Interviewer: The target is the toxin YoeB, with this sequence: MIEIVYSRSFLKDAKHLPAATQTKLADVIVLLSIHPFDTRLHTKKLSGELTGYFSCRITRDWRVIFLFHDKDTIELLAVGHRKDMYR

The starting antibody Fv, numbered sequentially along its heavy chain (HC) and light chain (LC), is: VH: QVQLVQSGAEVKKPGASVKVSCKASGYTFTSYYMNWVRQAPRQGLEWMGMILPYSGETRYAQKFKDRVTMTRDTSTSTVYMELSSLRSEDTAVYYCARQPRVLHPGALDYWGQGTLVTVSS VL: DIVMTQTPLSLSVTPGQPASISCRSSESLERSPGAYYLYWYLHKPGQPPQLLIYLLDNRFSGVPDRFSGSGSGTDFTLKISRVEAEDVGVYYCMQSVKGRSTFGGGTKVEIK

Computed backbone of the complex, before any changes:
């Protein structure tokens, strides 16, 4: 089971999510802790100024940004609407 | 309305085992850790361990690792804690408590009513 | 395991007066800058424990604003600005920094 570390920024973002999205985010975090590249997550390696980071889907419009500290540890960095996440 | 309903009080002899159940409702059972915490008479709260019902993976406090087993049944949304080789010092109220993964991660936000386990000769 | 040390063991408080409870951890509770995995609970007689404060200083839903948490490093404080009769019970700090929780020894709060 991969350890999940919560950044302060992620915790702040999560408070502002719609309730339905928060429920789905709990499921996403479970999947990240077991299989971060599970096809249901649509995990992508990011490029440009976000090189070294990854994103995954909660739904079509909602994304999590995260990084690996190592093989057994993920830090959750941000969560938000896809239109806002890559600025 | 999150609810955690535990099995009833038990009386056991030293050397026996006890298995306490905790039935969850009102949330997605598989996505939250379930923790077990006990309190012996005139003592503080003592964390025993936790289970992730999705995978069945567990983490136990070092003190209990050789005597405690936590399991779940996802079809009934129920977690079980079994403590073996009981001693009189294991007389306590045993609580299950939910640990969320999003809004207040690491917190024990909802608790069962508690189950008294009495170990006596 | 991370050891959590609470002081005092008990408090006797005149109604309406402030109370302060200290908790010290044997190691850092911070896994990401500004995120402290420190929690406070109240255990009233005849009830299960209830969550008061999560992640250092956030009040859980329904907790009155007379309760506040603070701290840094390994030193943490729960303050009750004006103690009321319903606040009687035993207060516990807890850490959960690596998914393995430990509680402090508890602080009993009574009304004079």
């Amino acid at each position: 089971m991969i350890e999940i570390v919560y950044s302060r920024s992620f915790l702040k973002d999560a408070k502002h999510l719609p309730a339905a999205t928060q429920t789905k985010l709990a499921d996403v975090i479970v999947l990240l802790s077991i299989h971060p590249f599970d096809t249901r997550l649509h995990t992508k390696k990011l490029s440009g100024e976000l090189t070294g980071y990854f994103s995954c889907r909660i739904t079509r419009d909602w994304r999590v940004i995260f990084l690996f500290h190592d093989k057994d540890t993920i830090e959750l960095l941000a969560v938000g609407h896809r239109k806002d996440m890559y600025r | 309305q999150v609810q955690l309903v535990q099995s009833g009080a038990e009386v056991k002899k030293p050397g026996a085992s006890v298995k306490v159940s905790c039935k969850a409702s009102g949330y997605t059972f598989t996505s939250y850790y379930m923790n077990w915490v006990r309190q012996a008479p005139r003592q503080g709260l003592e964390w025993m361990g936790m289970i992730l019902p999705y995978s069945g993976e567990t983490r136990y406090a070092q003190k209990f690792k050789d005597r405690v087993t936590m399991t779940r049944d996802t079809s009934t949304s129920t977690v079980y804690m079994e403590l073996s080789s009981l001693r009189s010092e294991d007389t306590a109220v045993y609580y299950c408590a939910r640990q969320p993964r999003v809004l207040h991660p690491g917190a024990l936000d909802y608790w069962g009513q508690g189950t008294l386990v009495t170990v006596s000769s | 395991d991370i050891v959590m040390t609470q002081t005092p063991l008990s408090l006797s408080v005149t109604p309406g007066q402030p109370a302060s409870i200290s908790c010290r951890s044997s190691e850092s509770l911070e896994r990401s800058p500004g995120a402290y995995y420190l929690y406070w609970y109240l255990h009233k007689p005849g009830q299960p424990p209830q969550l008061l404060i999560y992640l250092l200083d956030n009040r859980f839903s329904g907790v009155p604003d007379r309760f506040s948490g603070s701290g840094s490093g390994t030193d943490f404080t729960l303050k009750i600005s004006r103690v009321e009769a319903e606040d009687v019970g035993v207060y516990y700090c807890m850490q959960s920094v690596k998914g393995r929780s430990t509680f402090g020894g508890g602080t009993k709060v009574e009304i004079k």

Designer: All structures and binding changes here are computed predictions, unconfirmed by measurement.

Interviewer: Is the LC S32Q variant a gain or a loss for binding?

Designer: A large predicted loss. In CDR-L1, the serine hydrogen-bonds to target E75, whereas the glutamine cannot be placed with confidence. A short polar side chain may fit best here, though the uncertain structure leaves the cause open.

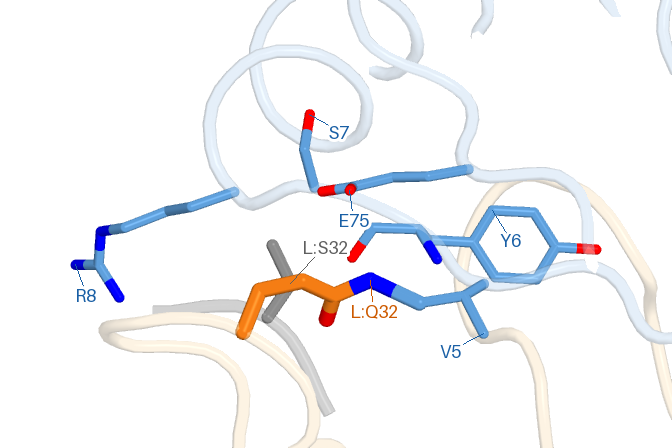
LC S32Q near target V5, Y6, S7, R8 and E75, with the old side chain gray, the new one orange and target residues blue. Here and below, any dashes link polar atoms that lie close in one sampled model; the discussion ignores those that don't recur across predictions.

Interviewer: Where does HC V102I land relative to the template, meaning the best design so far?

Designer: On par, as modelled, so valine stays. This CDR-H3 residue rests against target L25 and A26. Isoleucine also reaches target Q22, and HC L103 picks up target A14 and K15, but the extra contact brings no evident benefit.

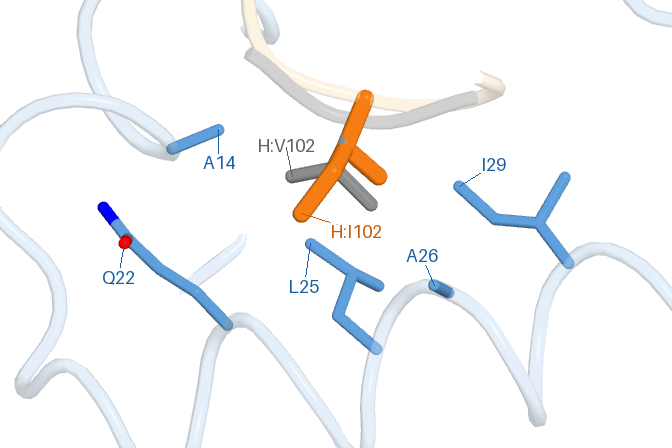
HC V102I beside target A14, Q22, L25, A26 and I29.

Interviewer: Does LC A35V improve binding?

Designer: Yes, a large predicted improvement, and it becomes the template. The alanine in CDR-L1 only grazes target Y6 and R8, while valine packs against S7, R8 and L11. Its branched side chain probably fills spare room at the start of that target helix, burying nonpolar surface.

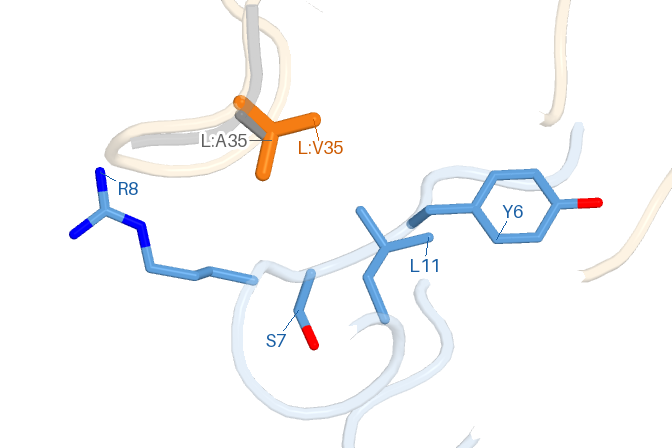
LC A35V beside target Y6, S7, R8 and L11.

Interviewer: Is HC Y33L a gain or a loss, in your view?

Designer: A computed gain, and it is carried forward. The CDR-H1 tyrosine lies against target M1, which leucine hardly reaches. HC S31 also loses target A26, and HC R101 loses both its contact with target V30 and its hydrogen bond to the I29 backbone. These losses don't explain the gain.

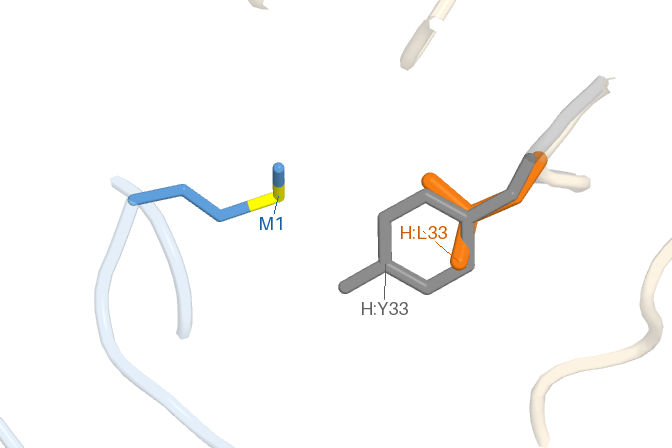
HC Y33L beside target M1.

Interviewer: Where does HC L52F land against that template?

Designer: Below it in predicted binding. Leucine and phenylalanine at this CDR-H2 position both touch target M1, V30 and I34. However, nearby HC Y54 loses its packing against target L31 and its hydrogen bond to R40, suggesting that the bulky ring disturbs its neighbours.

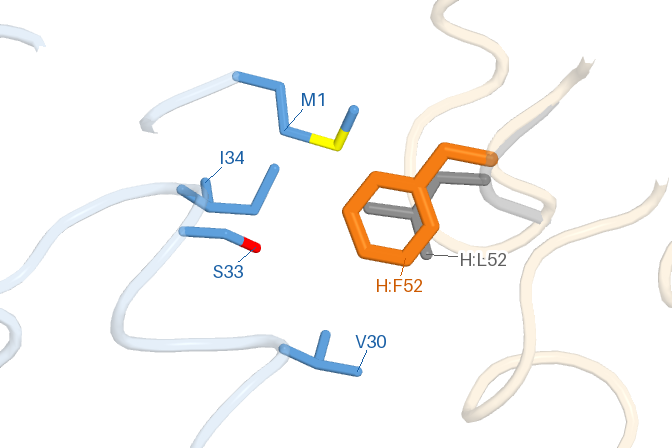
HC L52F beside target M1, V30, S33 and I34.

Interviewer: Does the HC E57D variant represent an improvement?

Designer: No, modelled binding is neither better nor worse. The CDR-H2 glutamate touches target M1 and hydrogen-bonds to its backbone. The shorter aspartate keeps the contact without the bond, while HC M50 gains target M1 and HC Y54 loses target I34. These shifts may offset one another, and glutamate stays.

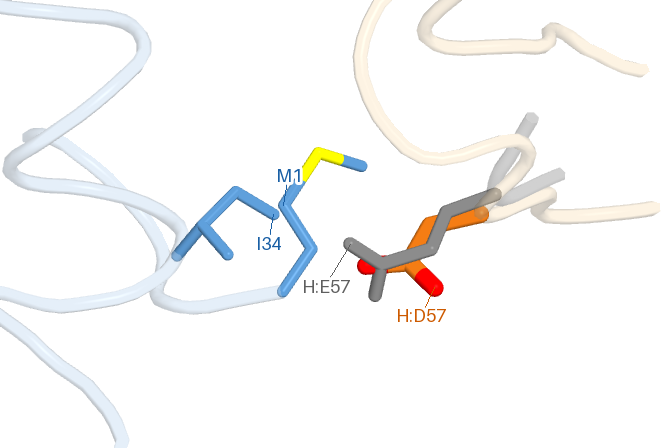
HC E57D beside target M1 and I34.

Interviewer: Would you call HC P105N a gain or a loss?

Designer: A predicted loss. The CDR-H3 proline sits against target Y6 and L11, and asparagine keeps only Y6. HC L103 also loses target Q22, and LC L55 loses target L11. A polar amide may suit this hydrophobic patch poorly and unsettle the packing around it.

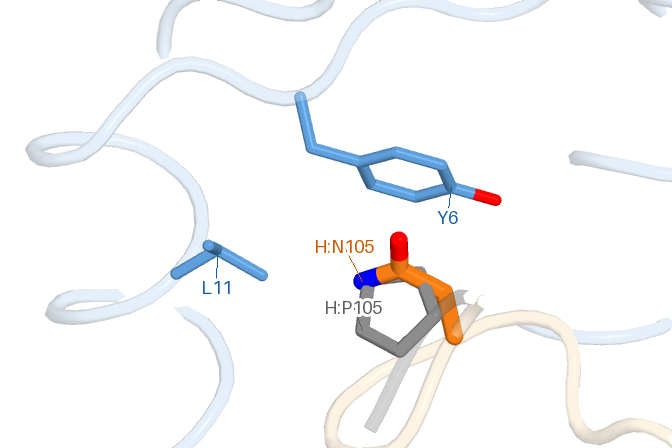
HC P105N beside target Y6 and L11.

Interviewer: Where does HC R101V land?

Designer: Above the template in the predictions, so it takes over. In CDR-H3, both residues touch target I29 and use their own backbone to hydrogen-bond to target Y6. Valine adds target A26, and HC M50 gains target M1. This largely nonpolar helix face plausibly prefers a hydrophobic side chain to a charged one.

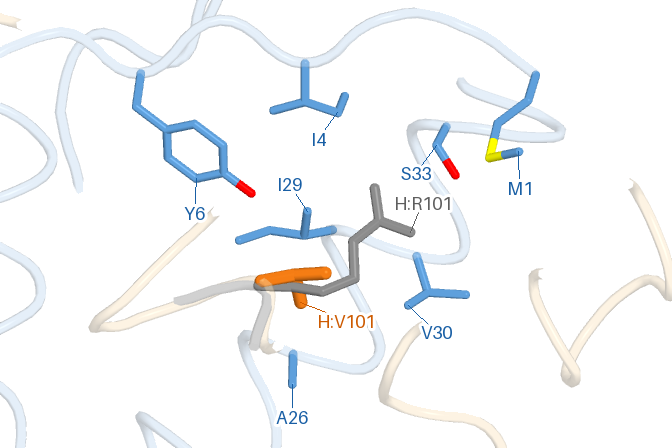
HC R101V among target M1, I4, Y6, A26, I29, V30 and S33.

Interviewer: Does HC E57M improve on that?

Designer: No, expected binding is about the same, and the template stands. Methionine gives up the hydrogen bond to the target M1 backbone, but still touches M1 and extends to I34. The added nonpolar contact may compensate, or the bond may simply matter little.

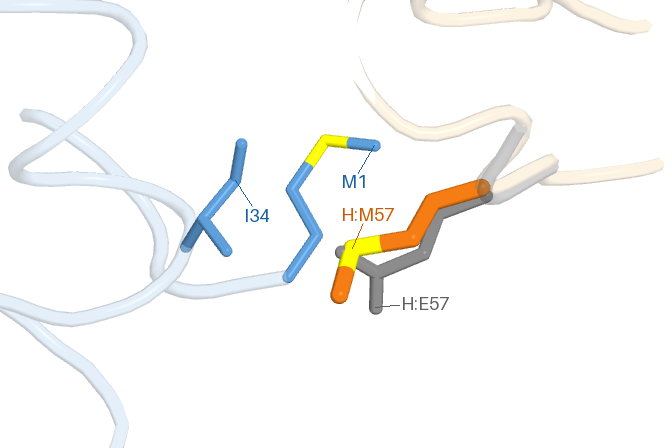
HC E57M beside target M1 and I34.

Interviewer: Is HC L52V a gain or a loss?

Designer: A wash, as computed, so leucine stays. The smaller valine keeps target M1 but no longer reaches V30 or I34. Apparently those contacts are dispensable here, and trimming the side chain is easier to accommodate than adding a ring.

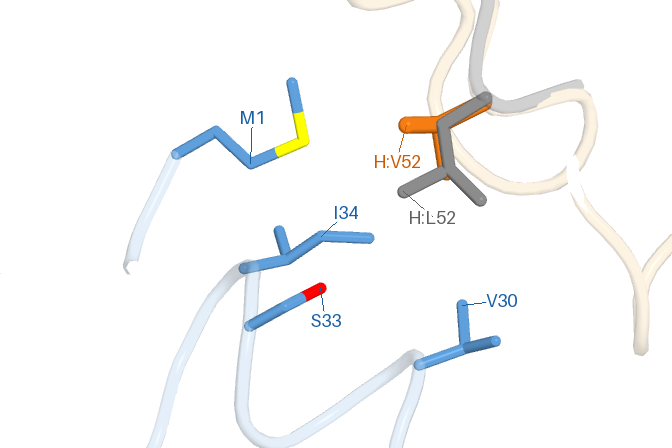
HC L52V beside target M1, V30, S33 and I34.

Interviewer: Where does LC R100L fall relative to the template?

Designer: Level with it in predicted binding, and it isn't kept. Neither arginine nor leucine at this CDR-L3 position makes lasting contact with the target, which probably explains why removing the charge matters so little.

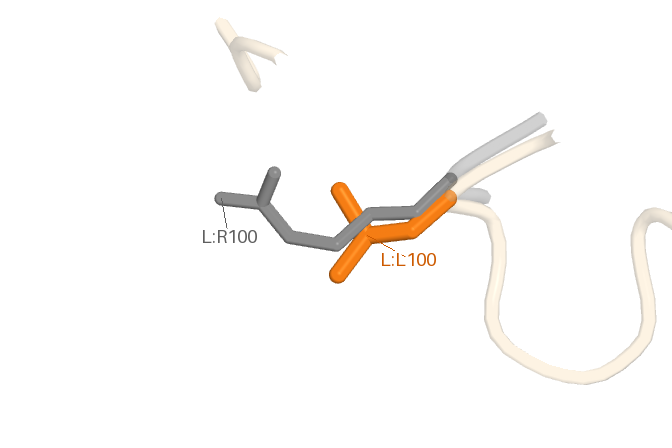
LC R100L, with no target residue close enough to be drawn.

Interviewer: Is the HC P105V variant an improvement?

Designer: No, modelled binding is much the same, so proline stays. Valine holds target Y6 and loses L11, while HC L103 gains target K15. Asparagine loses L11 too, so that loss alone can't account for its poorer result. Staying nonpolar and preserving the neighbours' contacts seem more important.

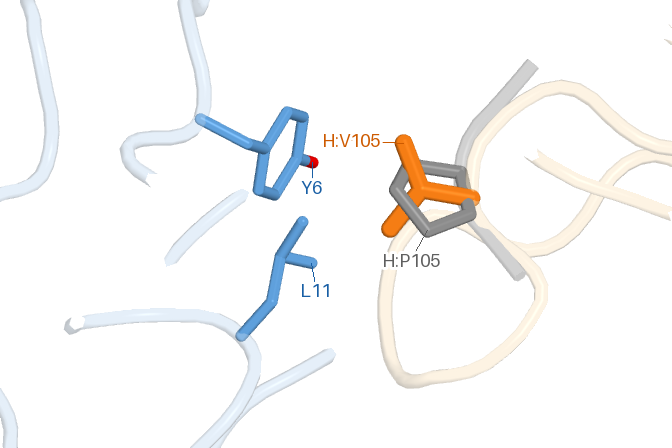
HC P105V beside target Y6 and L11.

Interviewer: Does HC E57L come out as a gain or a loss?

Designer: Neither, by prediction, and the template is unchanged. Leucine rests on target M1, but its side chain cannot make glutamate's hydrogen bond. Together with aspartate and methionine, it suggests that this position needs neither that bond nor a negative charge.

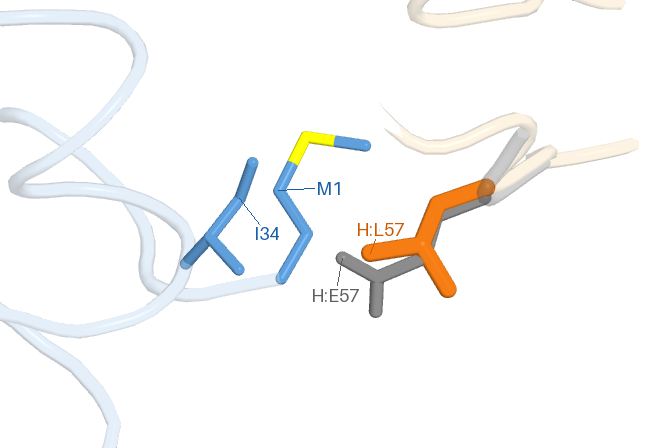
HC E57L beside target M1 and I34.

Interviewer: Where does HC V101W land?

Designer: On par in computed binding, so valine stays. Tryptophan keeps the backbone hydrogen bond to target Y6 and the contact with I29, trading A26 for I4, V30 and S33. HC L103 switches from target A14 to K15. Since small and large side chains fare alike, valine's advantage over arginine seems more a matter of hydrophobicity than size.

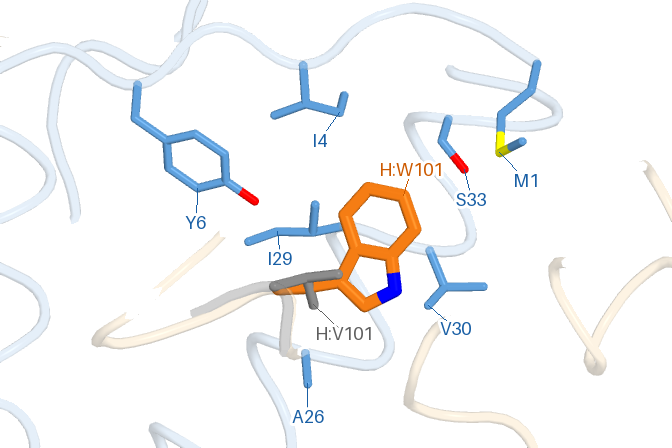
HC V101W among target M1, I4, Y6, A26, I29, V30 and S33.

Interviewer: Does HC L52Y improve binding?

Designer: No, it is a predicted regression. Tyrosine keeps target M1 but loses V30 and I34. Valine does the same without penalty, so the cause probably lies elsewhere: HC M50 loses target M1, and HC E57 loses its hydrogen bond to that residue's backbone. As with phenylalanine, an aromatic ring appears to disrupt the surrounding loop.

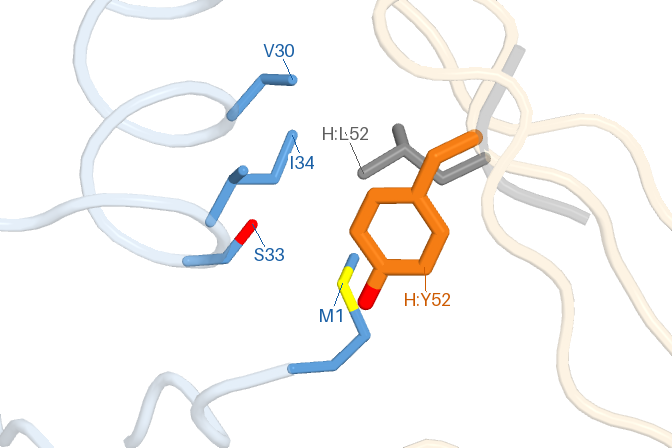
HC L52Y beside target M1, V30, S33 and I34.

Interviewer: Which design is best overall?

Designer: The one carrying LC A35V + HC Y33L + HC R101V. It is predicted to bind far better than the start, and its interface is modelled with confidence. Its sequence is: VH: QVQLVQSGAEVKKPGASVKVSCKASGYTFTSYLMNWVRQAPRQGLEWMGMILPYSGETRYAQKFKDRVTMTRDTSTSTVYMELSSLRSEDTAVYYCARQPVVLHPGALDYWGQGTLVTVSS VL: DIVMTQTPLSLSVTPGQPASISCRSSESLERSPGVYYLYWYLHKPGQPPQLLIYLLDNRFSGVPDRFSGSGSGTDFTLKISRVEAEDVGVYYCMQSVKGRSTFGGGTKVEIK

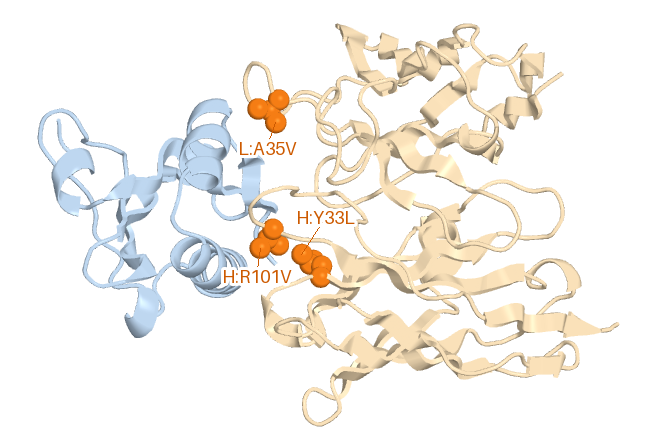
The whole final complex, with the target pale blue, the binder pale orange and the side chains from LC A35V + HC Y33L + HC R101V as orange spheres.

Interviewer: What does this target want from a binder?

Designer: The predictions favor nonpolar packing supported by polar anchors. HC V101, V102, L103 and P105 cover target Y6 and the helical surface that includes L11, Q22, A26 and I29. LC V35 and L55 also meet target L11, while CDR-H2 covers target M1, V30 and I34. Hydrogen bonds join LC S32 to target E75, HC S31 to target D27, HC Y54 to target R40, and both LC Y37 and the HC V101 backbone to target Y6. LC R31 forms a salt bridge with target E3.

For side chains, they favor valine over alanine at LC 35, a hydrophobic residue at HC 101 and, for unclear reasons, leucine over tyrosine at HC 33. Leucine or valine suits HC 52, proline or valine suits HC 105, and HC 57 is permissive. They disfavor glutamine at LC 32, aromatic rings at HC 52 and asparagine at HC 105. Extra contacts alone, as with isoleucine at HC 102 or tryptophan at HC 101, need not improve predicted binding.